# Editing a minibinder against a Panagrolaimidae fatty-acid binding protein

The target is a lipocalin/cytosolic fatty-acid binding domain-containing protein from Panagrolaimidae.

Target sequence: MDAFIGKWEHVECENFDAYMKQIGVGMIQRKMAGALKPTITYEKNGNKWKITVASSVKNTVTEFELDVEFEETTPDGRKAKSTFHFENGKLIQIQKSDKDSRFERWIEGDHLITTGECEGVKYKRVNKRV

Starting binder: GKEEKIREFERFISGADPEVRRVAMEIFREELAKVPGEDEGKEQEVLRMIRNDVRTVALILKQ

Co-folded model of the target and the binder:
Amino acid sequence: MDAFIGKWEHVECENFDAYMKQIGVGMIQRKMAGALKPTITYEKNGNKWKITVASSVKNTVTEFELDVEFEETTPDGRKAKSTFHFENGKLIQIQKSDKDSRFERWIEGDHLITTGECEGVKYKRVNKRV
Amino acid sequence: GKEEKIREFERFISGADPEVRRVAMEIFREELAKVPGEDEGKEQEVLRMIRNDVRTVALILKQ
């Protein structure tokens, strides 16, 4: 998983509007999100990971240990329980709320690939190492 | 009035990238225009709602 460490700039995203709609994000936020091109930073301190997502409107931070459930806020403002697992070169996140999401993240060369899925609606994001 | 609210939102979003500012201003103007006449309370509510949407859009970007 140490290959994730570093800074990753936005390249592209596919089907994110449909995914956001599926998880209950309103039209206004979906339109704004489509205009943003965030930078992602992974840092490690011992067994603790920190993901910073930086944009021109706000930075967010997610802190976790692999296989340790934690609470976070979903995009629609509700509480969720998330756990990160690392298996076969993929960082897997299970996010449990009233609508469950599954995310998979892996590295292809200097690209970070993310997929997310909720109730059969799937998106794909590509970032590039800076 | 509406023009005052537009200037206030413009200041709020002034630090964002140009494309983000353009999109956010477009949305805000459209929503504010839906308020009939000069209803200060409803105009303030639109400002509050859209500013909150901008503040929380970052949660979407975590995905």
């Amino acid at each position: 998983m140490d290959a994730f460490i570093g800074k990753w700039e936005h390249v592209e995203c596919e089907n994110f509007d449909a995914y956001m709609k599926q998880i209950g994000v309103g039209m206004i936020q979906r339109k704004m999100a489509g205009a943003l091109k965030p930078t992602i930073t992974y840092e490690k301190n011992g067994n603790k990971w920190k993901i910073t997502v930086a944009s021109s409107v706000k930075n967010t931070v997610t802190e976790f240990e692999l296989d340790v459930e934690f609470e976070e806020t979903t995009p629609d403002g509700r509480k969720a329980k998330s756990t990160f697992h690392f298996e076969n070169g993929k960082l897997i996140q299970i996010q449990k709320s009233d609508k469950d999401s599954r995310f998979e993240r892996w590295i292809e060369g200097d690209h970070l690939i993310t997929t997310g899925e909720c109730e059969g609606v799937k998106y794909k994001r590509v970032n590039k190492r800076v | 009035g509406k023009e005052e609210k537009i200037r206030e939102f413009e200041r709020f979003i002034s630090g964002a990238d140009p494309e983000v500012r353009r999109v956010a201003m477009e949305i805000f103007r459209e929503e504010l225009a839906k308020v009939p006449g000069e209803d200060e309370g409803k105009e303030q509510e639109v400002l509050r709602m859209i500013r909150n949407d901008v503040r929380t859009v970052a949660l979407i970007l975590k995905q």

All structures and binding effects described here are computed rather than measured, and may be mistaken.

## The binder's loop and helix 3

The first candidate makes D17P in the starting design, the initial template. The binder's loop residue Asp17 rests against target Ser56 and forms a backbone hydrogen bond to it. Predicted affinity for the target worsens, and the edit is dropped. Proline still touches Ser56 but loses the hydrogen bond, plausibly because it has no backbone NH to donate.

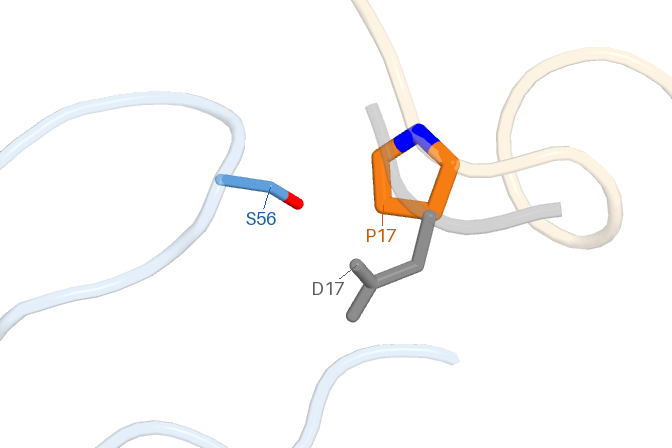
D17P beside target Ser56, with the old side chain in gray, the new one in orange and target residues in blue. Throughout, dashed lines are the polar contacts of just the one model drawn; the discussion ignores those that don't recur across predictions.

The next candidate combines E26Q, A58Y and I60N. Binder Glu26 grazes target Lys31, Ala58 meets target Lys58, and Ile60 nestles among target Phe16, Met20, Val25, Gln29, Ala33 and Pro75. With these edits introduced, modelled affinity falls sharply, and the binder can no longer be placed reliably. A polar amide in Ile60's largely nonpolar pocket is a likely cause, although the edits are not tested separately.

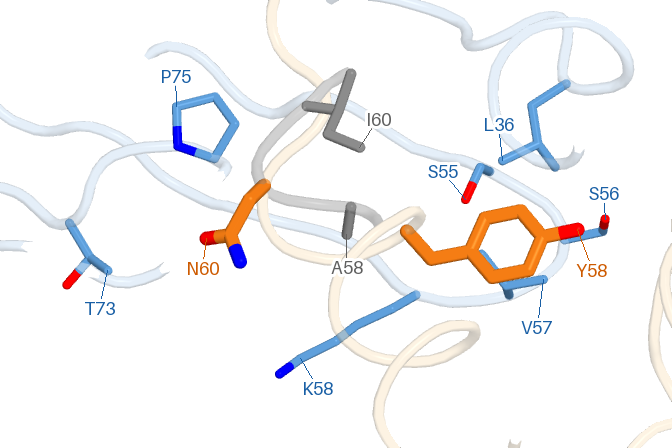
I60N and A58Y, laid onto the template's pose, near target Leu36, Ser55, Lys58, Thr73 and Pro75.

L61Y replaces a helix 3 leucine that contacts target Leu36 and Pro38. The edit moves predicted binding essentially nowhere, so the template stays. Tyrosine keeps both partners, reaches target Ala33 and Arg125, and hydrogen-bonds to the Ala33 backbone. Contacts lost by binder Leu59 and Gln63 may offset these additions.

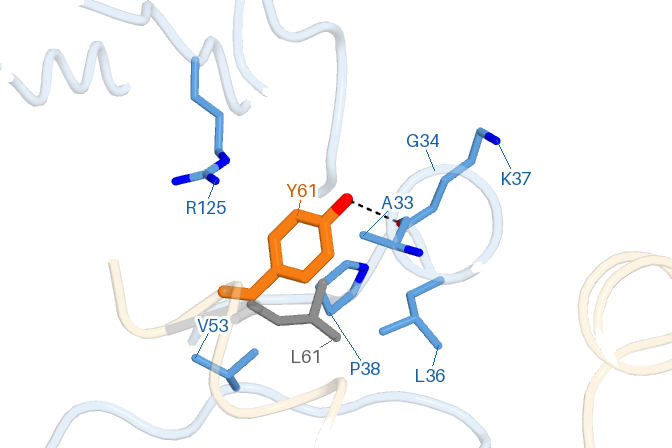
L61Y among target Ala33, Leu36, Pro38 and Arg125.

## Helix 2 and the adjoining loop

V20F changes a helix 2 valine whose only partner is target Leu36. The binder with V20F is predicted to outbind the template by a wide margin, and it becomes the new template. Phe20 spans target Met32, Leu36 and Val57, while binder Asp17 gains a further hydrogen bond to target Ser56. The ring probably covers a hydrophobic patch that valine is too short to fill.

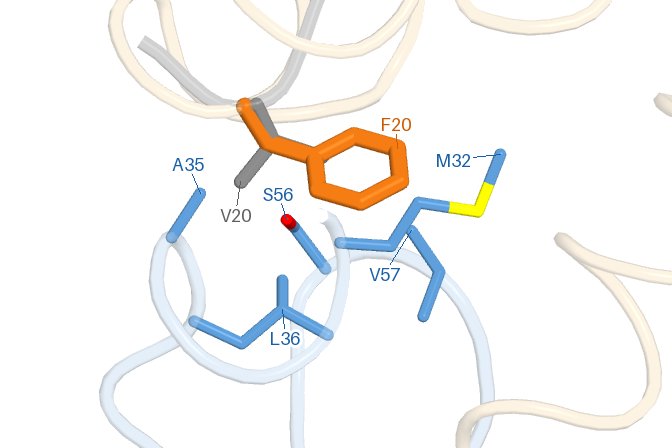
V20F with target Met32, Leu36, Ser56 and Val57.

G15K adds a side chain to a loop glycine that only brushes target Ser56. In this variant, the binder's expected hold on the target is about unchanged, and glycine stays. Lysine is equally peripheral, which probably explains the lack of effect.

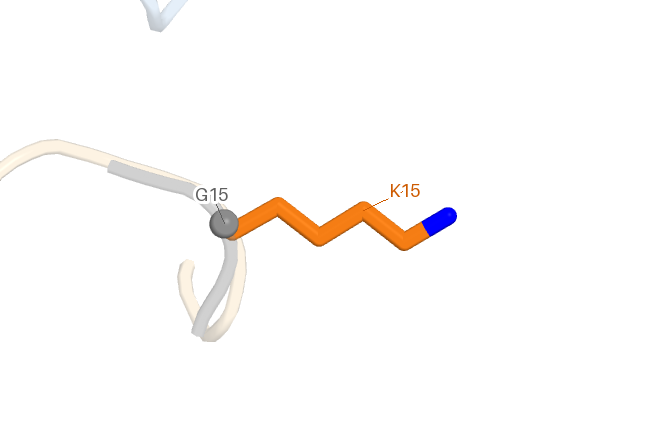
G15K, with no target residue close enough to be drawn.

## Helix 3 and position 20

T56L, V57A and L61V come together on helix 3. Binder Thr56 hydrogen-bonds to target Gln29, binder Val57 lies against target Met32 and Ala33, and Leu61 against target Leu36 and Pro38. Computed affinity is maintained, and the edits are not kept. Leu56 trades the hydrogen bond for packing against Gln29, while Ala57 and Val61 retain their predecessors' partners. Smaller nonpolar side chains apparently suffice at 57 and 61 in this combination.

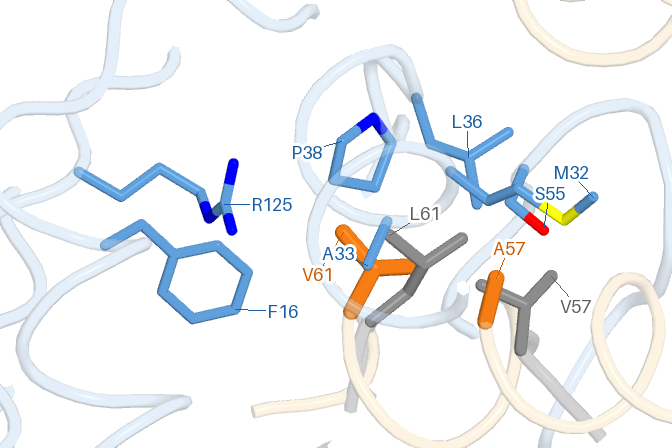
L61V and V57A facing target Met32, Ala33, Leu36 and Pro38.

Another candidate joins F20W, A58Q and L61V. In the template, Phe20 covers target Met32, Leu36 and Val57, Ala58 touches target Lys58, and Leu61 meets target Leu36 and Pro38. With these edits introduced, predicted affinity holds steady, and the template is retained. Trp20 adds contact with target Ala35 and a hydrogen bond to the Met32 backbone. Gln58 hydrogen-bonds to target Ser55 and Thr60 and to the backbone of target Val53 and Lys58, while Val61 loses Pro38. Gains and losses may cancel, or the new bonds may only repay the cost of displacing water.

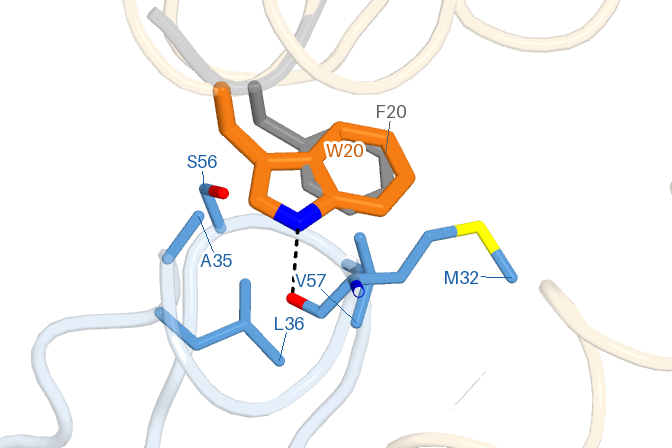
F20W against target Met32, Ala35, Leu36 and Val57.

V57N alters the binder valine that sits on target Met32 and Ala33. It pushes modelled binding steeply downward and is discarded. Asn57 touches target Ala33 and Leu36 but leaves Met32, and binder Asp53 loses target Ile28. Since alanine is tolerated here alongside other edits, the likely problem is polarity: the amide lies on a nonpolar surface and gains no hydrogen bond to the target.

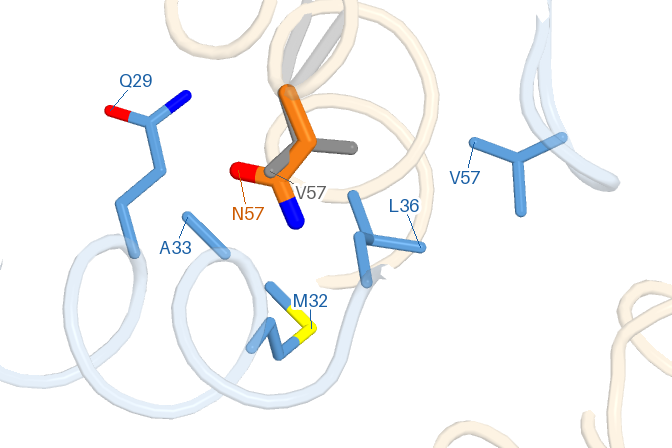
V57N near target Gln29, Met32, Ala33 and Leu36.

L59F enlarges a helix 3 residue that skims target Thr60, Thr73, Thr74 and Pro75. The binder with L59F matches the template in predicted affinity, so leucine remains. The ring engages these residues just as loosely, suggesting that extra bulk finds little to fill here.

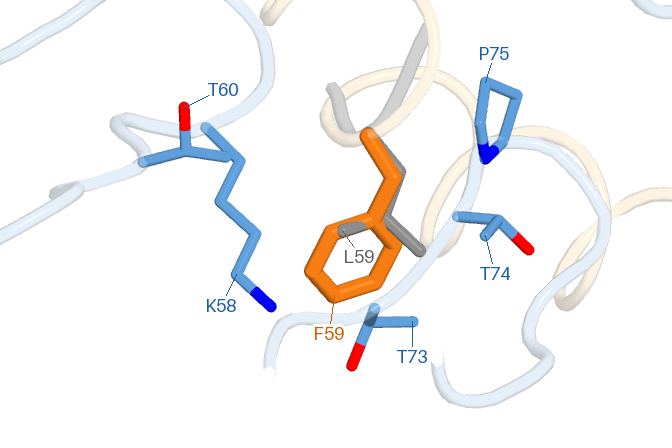
L59F beside target Thr60, Thr73, Thr74 and Pro75.

F20Y, I50L and L61E change the binder's Phe20, on target Met32, Leu36 and Val57; its Ile50, on target Ile28; and its Leu61, on target Leu36 and Pro38. In this variant, the computed hold on the target is far weaker, and the template stands. No dependable binding arrangement emerges. A charge against the nonpolar partners of position 61 is a plausible cause, but the Tyr20 hydroxyl or Leu50 could also contribute.

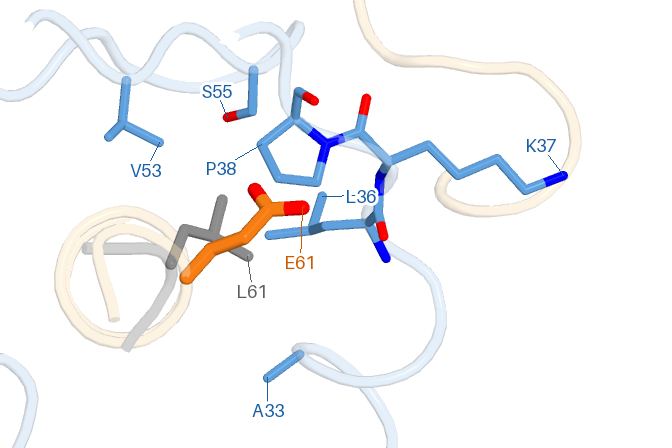
L61E with target Ala33, Leu36, Pro38 and Val53.

## Around target Met32, Ala35 and Ser56

The next candidate carries E19N, M49F and R51M. Glu19 on helix 2 is only marginally in contact with target Ala35, and Met49 and Arg51 on helix 3 have no persistent target partner. Predicted affinity improves, and all three edits enter the template. Asn19 hydrogen-bonds to the Ala35 backbone, whereas Phe49 and Met51 still make no lasting contact. Binder Leu61 also gains target Ala33, and Gln63 bonds to target Gln95. The Asn19 bond is the most direct explanation, but no candidate isolates it.

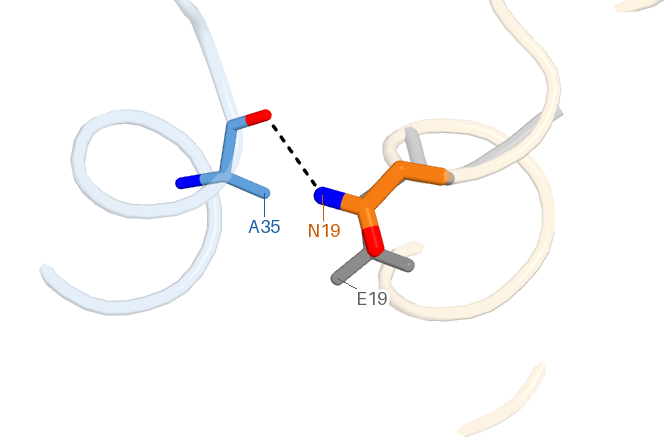
E19N next to target Ala35.

G15K is now made in this template, where Gly15 again lies at the fringe of target Ser56. With the lysine introduced, expected affinity holds level, and the edit is left out. As before, the new side chain scarcely reaches the target.

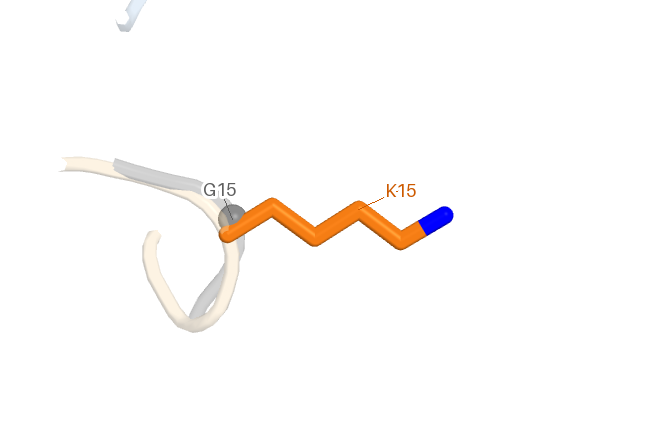
G15K, with no target residue near enough to appear.

F20W, now alone, replaces the phenyl ring lying across target Met32, Leu36 and Val57. It drives predicted binding far down, and Phe20 stays. Tryptophan again adds Ala35 and the bond to the Met32 backbone. However, binder Asp17 loses packing and a hydrogen bond with target Ser56, and Asn19 loses its bond to Ala35. The larger ring may displace these neighbors. The earlier Trp20 candidate has no Asn19 bond to lose and carries other edits, either of which could explain its neutral result.

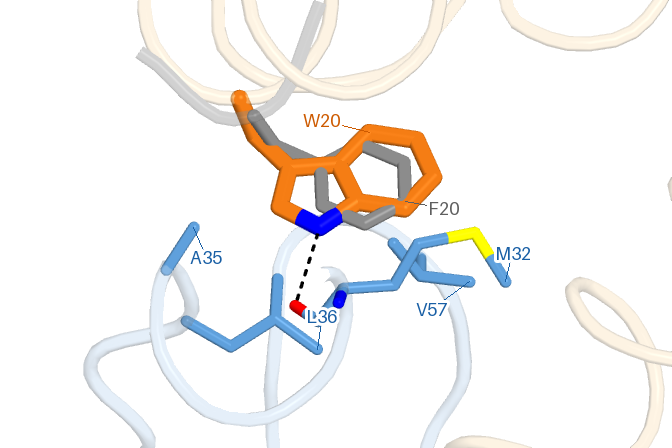
F20W among target Met32, Ala35, Leu36 and Val57.

D53S shortens a helix 3 residue that contacts target Ile28, Gln29 and Met32 and makes a backbone hydrogen bond to Gln29. The binder with D53S is modelled to bind about as well as the template and is not adopted. Serine keeps only Met32. New contacts from binder Phe49 to target Ile28 and from binder Val57 to target Leu36 may compensate.

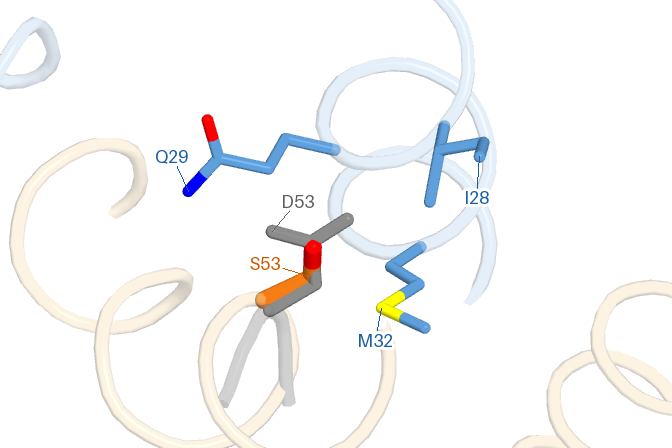
D53S facing target Ile28, Gln29 and Met32.

F20L puts an aliphatic side chain where the binder's ring meets target Met32, Leu36 and Val57. In this variant, the predicted hold on the target is much weaker, and the edit is rejected. Leu20 does not reach target Val57, and binder Asp17 and Asn19 lose the same interactions as with F20W alone. Hydrophobicity by itself seems insufficient: phenylalanine's shape probably fills the patch while keeping its neighbors in position.

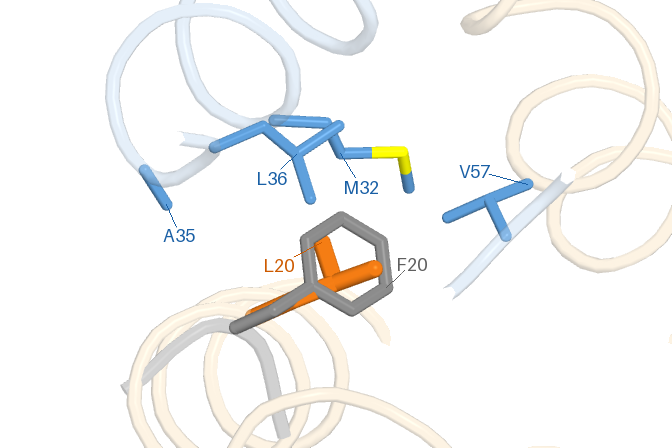
L20 from the F20L edit beside target Met32, Ala35, Leu36 and Val57.

L61I shifts the branch point of the binder side chain resting on target Ala33, Leu36 and Pro38. Computed affinity stays about the same, and the template is unchanged. Isoleucine keeps the same partners, as might be expected of a conservative swap. Elsewhere, binder Lys62 gains target Val53, and Gln63 loses a hydrogen bond to target Tyr19.

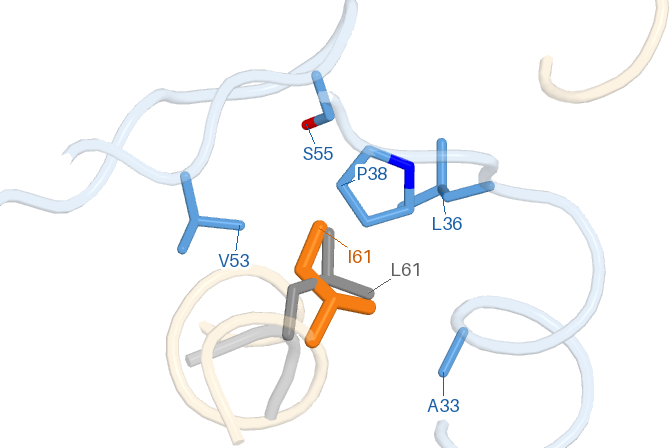
L61I with target Ala33, Leu36, Pro38 and Val53.

## The whole interface

The best design carries E19N, V20F, M49F and R51M, and is predicted to bind far better than the starting binder.

Final sequence: GKEEKIREFERFISGADPNFRRVAMEIFREELAKVPGEDEGKEQEVLRFIMNDVRTVALILKQ

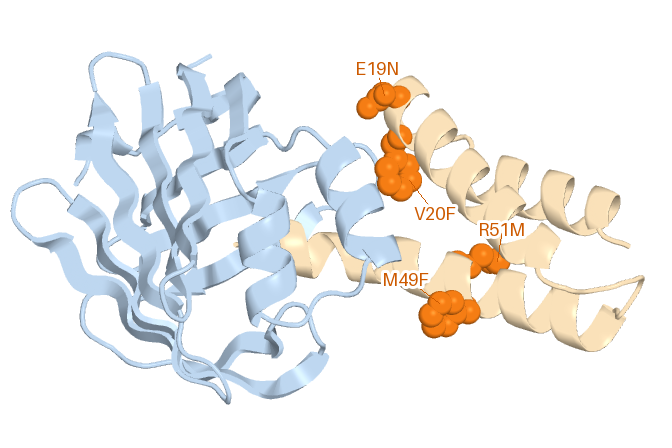
The final complex, with the target in pale blue, the binder in pale orange and the side chains changed from the start as orange spheres.

The predictions favor phenylalanine at binder position 20, across target Met32, Leu36 and Val57. Valine, leucine and tryptophan each do much worse in direct comparison. Beside it, they favor the hydrogen bonds from Asp17 to target Ser56 and, less certainly, from Asn19 to the backbone of target Ala35.

On helix 3, they favor a small nonpolar residue at 57 against target Met32 and Ala33, and probably isoleucine at 60 in the pocket around target Phe16, Met20 and Pro75. Position 61 accepts several uncharged side chains that can pack against target Leu36. In the final model, binder Lys62 forms a salt bridge with target Glu72, and Gln63 hydrogen-bonds to target Tyr19, Gln95 and Tyr123, though neither position is tested by an edit. The single edits at 15, 53 and 59 make little predicted difference.

The predictions argue against proline at 17 and asparagine at 57 and, on the evidence of combined edits only, against a polar residue at 60 or a negative charge at 61. Overall, they favor side chains that fit the target's nonpolar patches while preserving the neighboring hydrogen bonds.